Biochemist: A glutamate sits on a helix of this Panagrolaimomorpha dynein light chain, amid hydrophobic side chains. We have a nanobody designed against that site.

Target: MENKNVAAGADSDAQDTSKSRKVSIKASEMSVEMMEKAVLLADEAMQKYNDDGDIAQHIKNGFDLMCPPWHCVVGRKFSSLITHEHGYFLYFFIGKLACVLFKARD

Starting nanobody: QVQLVESGGGLVQTGDSLRLSCAASGRTFSIKQMGWFRQAPGKERELVAAIVVADGETYYADFAKGRFTISRDNAKNMLYLRMSSLKPEDTAVYYCAAARYLFEPEYPEHYRYWGQGTQVTVSS

Predicted complex (target, then binder):
Amino acid sequence: MENKNVAAGADSDAQDTSKSRKVSIKASEMSVEMMEKAVLLADEAMQKYNDDGDIAQHIKNGFDLMCPPWHCVVGRKFSSLITHEHGYFLYFFIGKLACVLFKARD
Amino acid sequence: QVQLVESGGGLVQTGDSLRLSCAASGRTFSIKQMGWFRQAPGKERELVAAIVVADGETYYADFAKGRFTISRDNAKNMLYLRMSSLKPEDTAVYYCAAARYLFEPEYPEHYRYWGQGTQVTVSS
């Protein structure tokens, strides 16, 4: 399960059950409503795409409908240090996928 | 869009048991997790227990383990908290809460819907 370890961790995701994925909020400056929107977009993207880049694009596209531009990072193994606009930062896991969503400072 | 109504609070003596109820109505199909919180005067609202709607997985605050039981009646859209071995420090307003996503259960800011609360007073 070297590069196939992703497949073992994805078995529950691949079953297409009606169960909601668990969400872990690691850091948030956003309201529960905004967090719900991010999770909805992430869940939609995970049903449509396997590629983390496509997932990030889907989340960004959804958020760019209001107060663009947003930035989104999606992956399973990364470190980041981000300078962002106060009030516009969310770092969460949906299942095993890490997502960072923010607006850059002017 | 979802309304939550608590009942069953009251004045009891140390050592008594009490069952709180929460009736959920409206668009309840959107609810994925429910919880009981409590708030004593001058203190912050804290989780007592939470339950995942789909599979019944539960989470308890340390003070509740062994004394309190959360349960849900799917057919009636009712959430319950059975409290036993009550102590004066359990005196608080108890709130029913519901979330649309499975965020960490212990944080009040993760819950979208709240009841108005029911008072529980435990005399020594």

Structural biologist: That is target E36, flanked by M35 and V39, with the V23–I25 strand and the basic K19–K22 stretch nearby. The nanobody, numbered sequentially, approaches mainly through CDR3. All structures and outcomes here are computed, with no experimental check.

Biochemist: Do the binder mutations K32R, D55S and F103Y reduce affinity?

Structural biologist: Yes, predicted affinity falls sharply. Originally, binder K32 touches target S20, D55 grazes K19, and F103 lies against V23, I25, M35, E36 and V39. The variant has no reliable pose, so the cause is unclear.

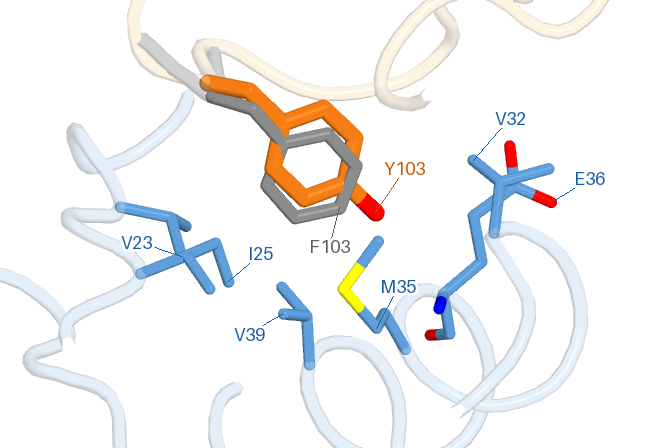
F103Y near target I25, M35 and E36, overlaid on the earlier pose, with old side chain gray, new orange and target blue. These views use one predicted model apiece and draw its polar contacts as dashes; the text counts only contacts that most of the models share.

Biochemist: Is binding impaired by L102Y with R112Y?

Structural biologist: Yes, severely, the model predicts. Binder L102 rests on target S20 and K22, its backbone hydrogen-bonded to V23's, while R112 pairs with E36. Tyrosine cannot form that salt bridge, which may contribute, but no dependable pose emerges.

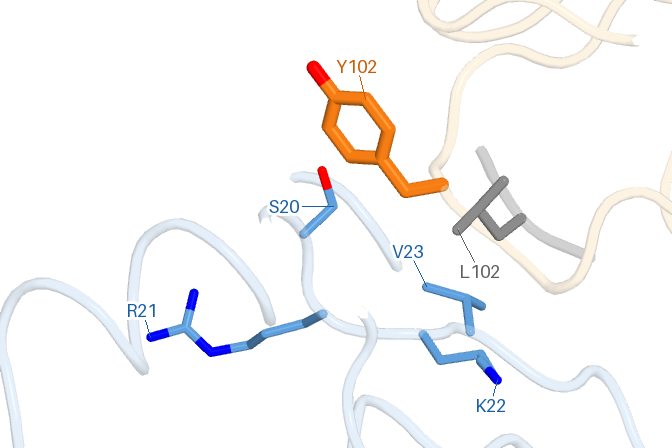
L102Y beside target S20–V23.

Biochemist: How does D55H with L102D stack up against the incumbent, our best so far?

Structural biologist: Behind it, as modelled. Neither new residue keeps steady contact, and binder E57 loses its salt bridge to target K22. Aspartate seems unable to hold position 102 against the strand, despite the positive charges nearby.

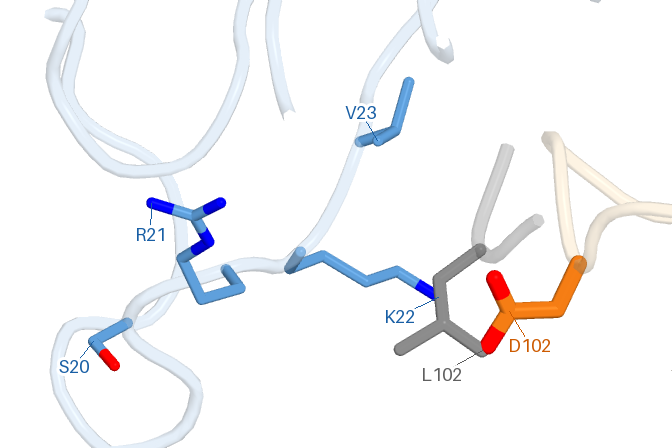
L102D beside target S20–V23.

Biochemist: Do E57Y, L102W and E109Y reduce affinity?

Structural biologist: Yes, computed affinity plunges, and the placement becomes uncertain. The mutations remove the charge pairing with target K22, put a large ring beside it, and replace a glutamate that only brushes V32 and M35.

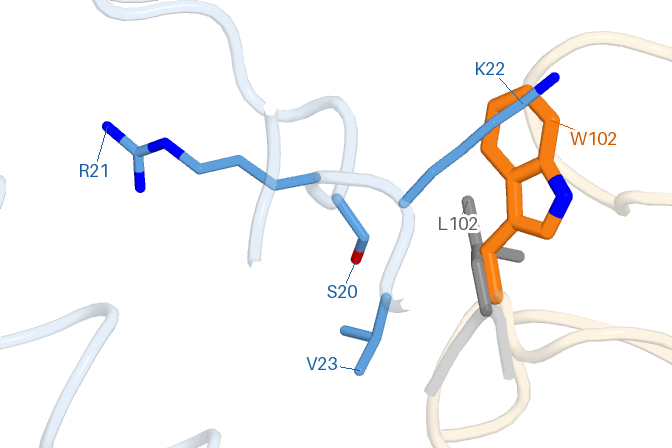
L102W near target S20–V23, overlaid on the earlier pose.

Biochemist: Is binding impaired by F103N with E104Q?

Structural biologist: Yes, heavily in the prediction, with no settled pose. Asparagine is probably too small and polar for the hydrophobic patch under binder F103. Glutamine may also disturb E104's hydrogen bonds to target S24 and the I25 backbone.

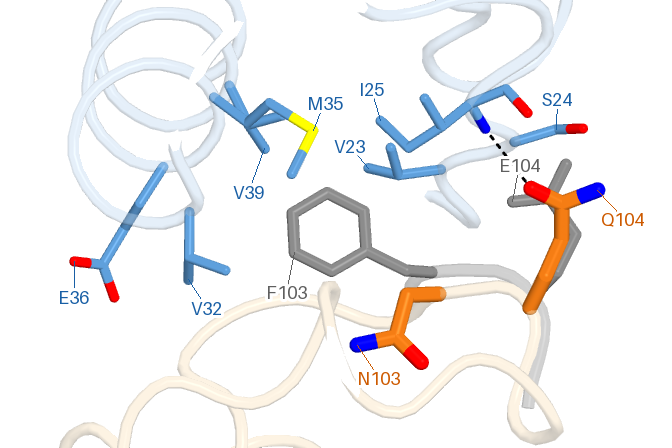
F103N and E104Q near target S24, I25 and M35.

Biochemist: How do R100Q, F103V and E104Y compare with the incumbent?

Structural biologist: Far behind on predicted binding, and not convincingly docked. Binder R100 gives up its salt bridge to target E36, 103 loses its ring, and 104 its carboxylate. Any of these could matter.

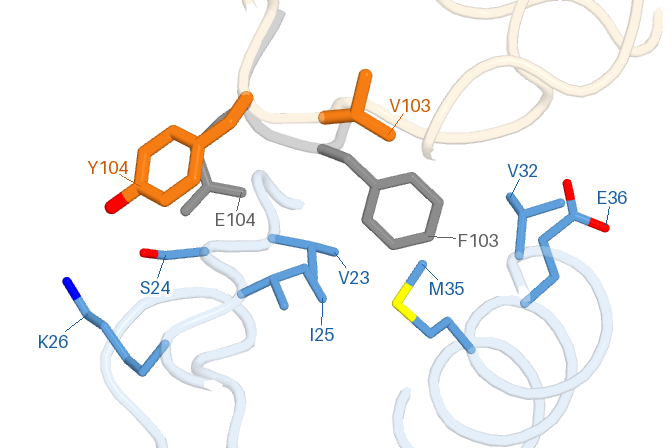
E104Y and F103V near target V23–K26 and M35, overlaid on the earlier pose.

Biochemist: Do E57K, R100K and H110F reduce affinity?

Structural biologist: Yes, a large drop is predicted. Lysine at 57 could repel target K22, lysine at 100 offers E36 fewer hydrogen bonds, and phenylalanine replaces a histidine touching I25. Lacking a credible pose, these remain possibilities.

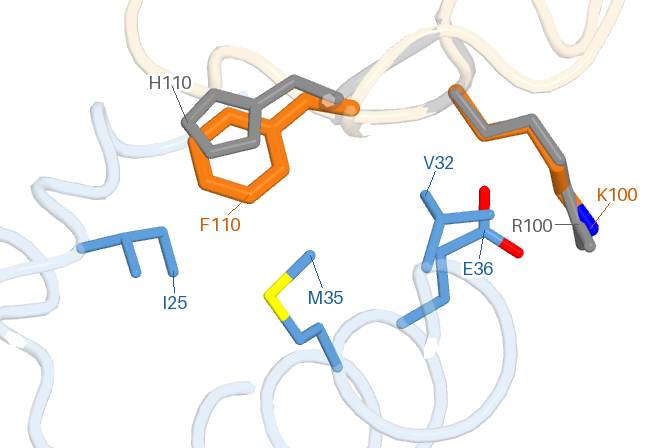
H110F and R100K near target I25 and E36, overlaid on the earlier pose.

Biochemist: Is binding impaired by E57Q, L102P and R112F?

Structural biologist: Yes, greatly, and the model finds no firm placement. The charges pairing with target K22 and E36 disappear, and proline lacks the backbone NH often needed against a strand.

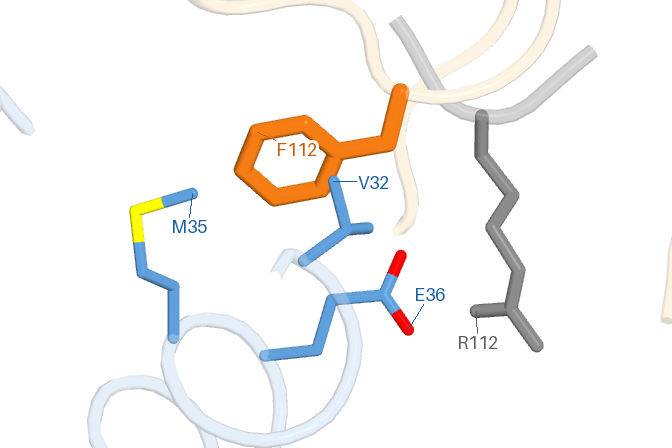
R112F near target V32, M35 and E36.

Biochemist: How do K32R, A54Y and L102R stack up?

Structural biologist: Ahead on predicted binding, and they carry forward. The pose shifts: binder R32 forms a salt bridge with target D43 and lies against K19, as does Y54, where alanine had no steady contact. R102 keeps the V23 backbone bond and adds one to the S20 backbone, despite sitting near positive K22. Binder V52 and D55 now reach S20. Together these apparently outweigh losing the E57–K22 pair and the F103–M35 and H110–I25 packing.

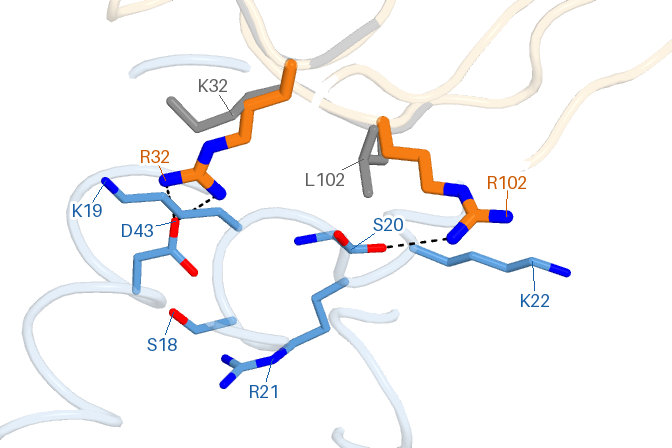
L102R and K32R near target S18–K22 and D43, with the old binder overlaid on the new pose.

Biochemist: Do R32K, G56F and Y59F reduce affinity?

Structural biologist: Yes, modelled affinity decreases. Lysine returns to target S20, leaving K19 and D43, and the shifted pose pulls binder V52 and D55 off S20. Neither phenylalanine finds a steady partner to compensate.

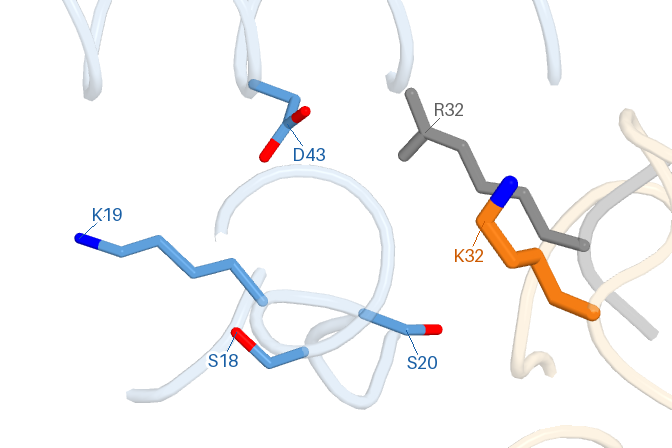
R32K near target K19, S20 and D43.

Biochemist: Is binding impaired by V52N?

Structural biologist: Yes, according to the prediction. Binder V52 sits against target S20, whereas asparagine only skims K19 and S20. That small nonpolar contact seems useful, even though binder F103 regains M35 in the variant.

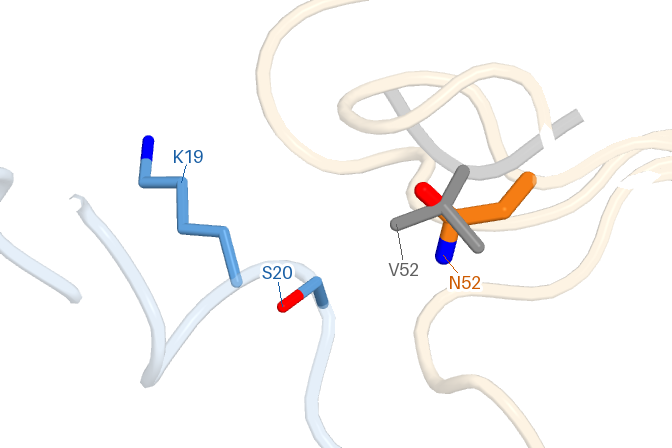
V52N beside target K19 and S20.

Biochemist: How do Y59H, R102F and E109Q compare?

Structural biologist: Far behind computationally, without a trustworthy pose. Binder Y59 and E109 hardly touch the target, so suspicion falls on 102, where phenylalanine has no side-chain donor for the target's S20 backbone.

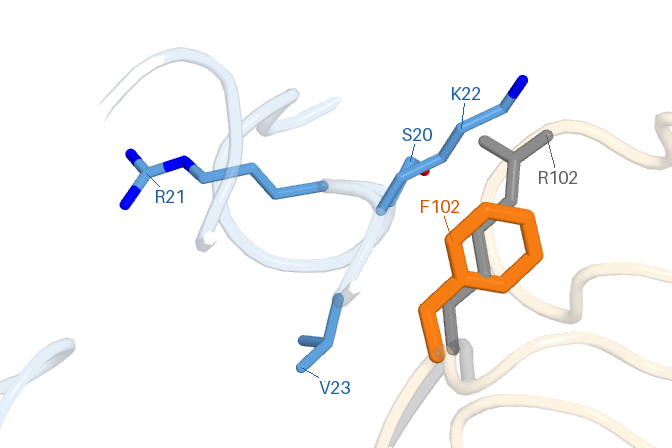
R102F near target S20–V23, overlaid on the earlier pose.

Biochemist: Do E104D and H110Y reduce affinity?

Structural biologist: No, predicted affinity increases, making this the incumbent. Binder Y110 settles on target I25 and M35, which histidine only grazed. The shorter D104 surrenders the hydrogen bonds to S24 and I25. The larger ring plausibly outweighs that loss, though neither mutation is tested alone.

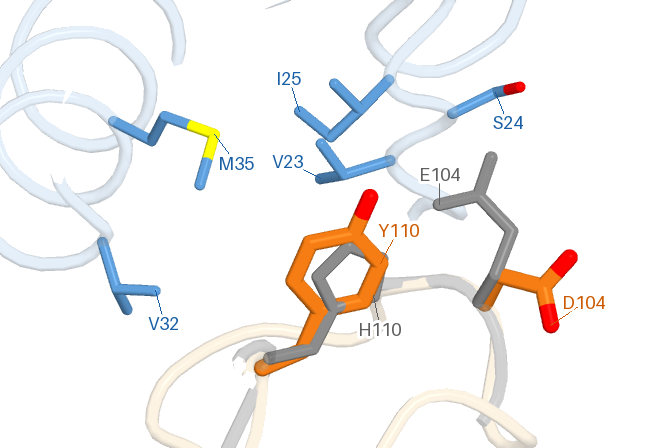
E104D and H110Y near target S24, I25 and M35.

Biochemist: Is binding impaired by F103Y alone?

Structural biologist: Not at all; modelled binding is enhanced, and the mutation stays. The ring keeps target V23 and I25 and trades V39 for M35, while tyrosine adds a hydrogen bond to E36. Binder Y101 also reaches D43. A hydroxyl suits a hydrophobic patch with an acidic rim. Its earlier poor showing may reflect the accompanying mutations or the different background.

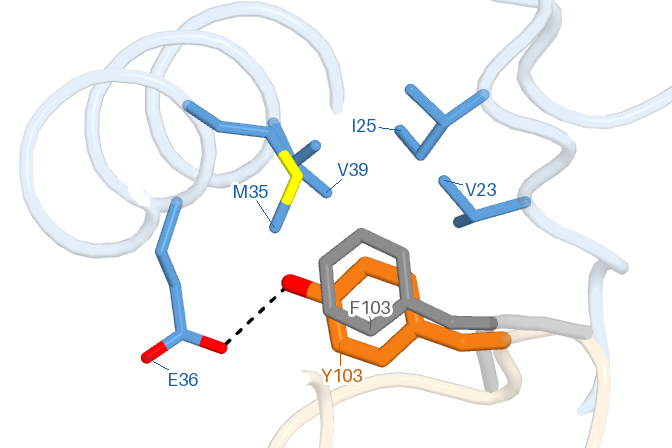
F103Y among target V23, I25, M35, E36 and V39.

Biochemist: How do R32K, R102L and Y103F stack up?

Structural biologist: Far behind in the prediction. These reversions remove the salt bridge to target D43 and the hydrogen bonds to S20 and E36. The pose moves and the E57–K22 pair returns, apparently without making up the difference.

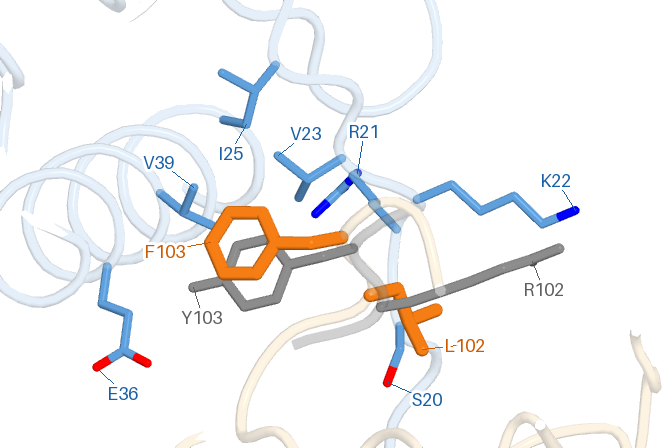
R102L and Y103F near target S20–V23 and E36, with the old binder overlaid on the new pose.

Biochemist: Do R100S and R102L reduce affinity?

Structural biologist: Yes, steeply, the model suggests, and no clear pose remains. Serine is probably too short to lie against target E36, and leucine cannot replace arginine's hydrogen bond to S20.

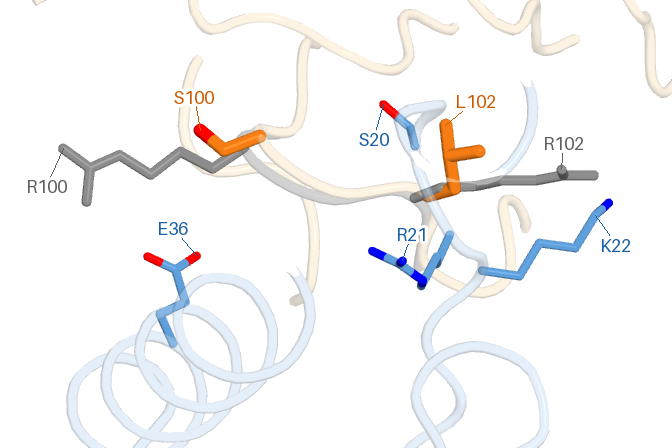
R102L and R100S near target S20–K22 and E36.

Biochemist: Is binding impaired by V52I with R100M?

Structural biologist: Yes, as computed. The pose shifts, leaving binder I52 and M100 only just touching target S20 and E36. A new salt bridge from binder D104 to K22 seems insufficient to offset that looser fit.

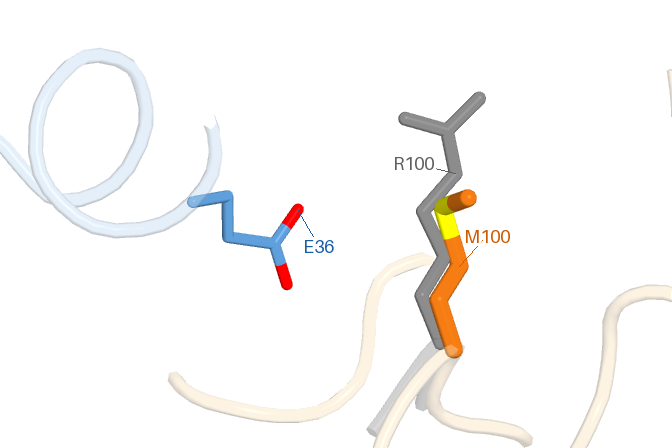
R100M beside target E36.

Biochemist: How does R32K alone compare with the incumbent?

Structural biologist: Behind it on predicted binding. Lysine keeps the salt bridge to target D43 but loses K19, and binder V52 and D55 leave S20 as the pose moves. Charge alone seems inadequate; arginine's reach and flat guanidinium may help position the neighbouring loop.

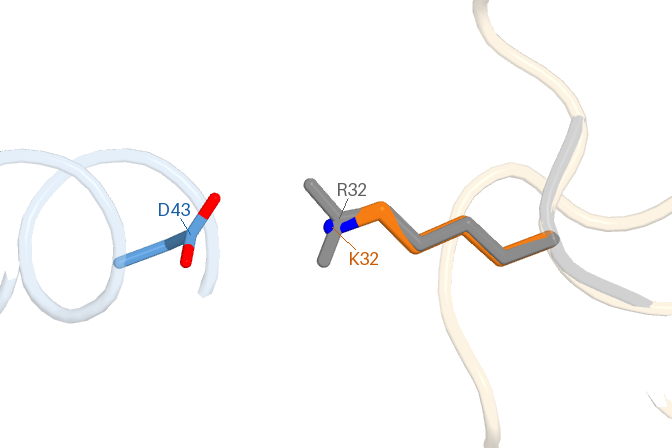
R32K near target D43, with the old binder overlaid on the new pose.

Biochemist: Do R32Q and R112E reduce affinity?

Structural biologist: Yes, predicted affinity collapses. Glutamine loses the salt bridge to target D43, while glutamate at 112 faces E36 with the same charge, probably repelling it. Binder R100 also leaves E36, and V52 and D55 leave S20.

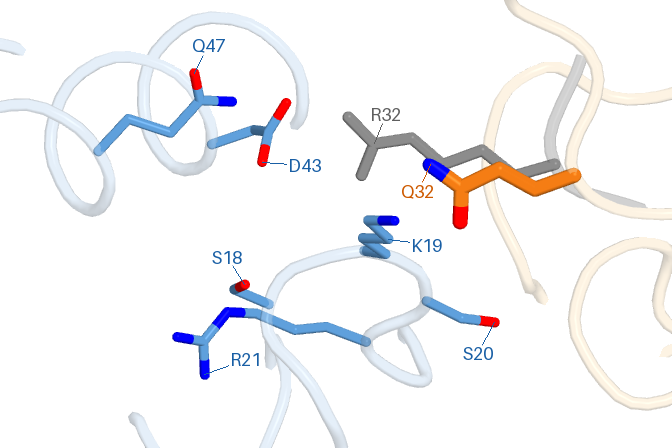
R32Q near target K19, S20 and D43.

Biochemist: Which design comes out best overall?

Structural biologist: The one carrying K32R, A54Y, L102R, F103Y, E104D and H110Y. It is predicted to bind far better than the start, with a confidently modelled interface.

Final nanobody: QVQLVESGGGLVQTGDSLRLSCAASGRTFSIRQMGWFRQAPGKERELVAAIVVYDGETYYADFAKGRFTISRDNAKNMLYLRMSSLKPEDTAVYYCAAARYRYDPEYPEYYRYWGQGTQVTVSS

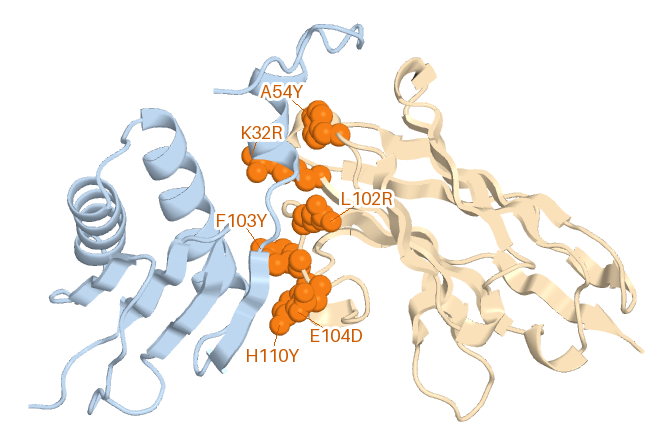
The final complex, target pale blue and binder pale orange, with mutated side chains as orange spheres.

Biochemist: What does this target want from a binder?

Structural biologist: The predictions favor arginines at binder 32, against target D43, and at 100 and 112, against E36. Arginine also suits 102, hydrogen-bonding to the S20 backbone while its own backbone pairs with V23. Tyrosines cover the hydrophobic surface: 101 on V39 and L40, and 103 and 110 on I25 and M35, with 103 also bonding to E36. Binder V52, Y54 and D55 hold target K19 and S20.

The predictions argue against lysine at 32 and asparagine at 52. Less certainly, since these changes come in groups, avoid rings, proline or aspartate at 102, small side chains at 103, and removing or reversing the positive charges facing E36.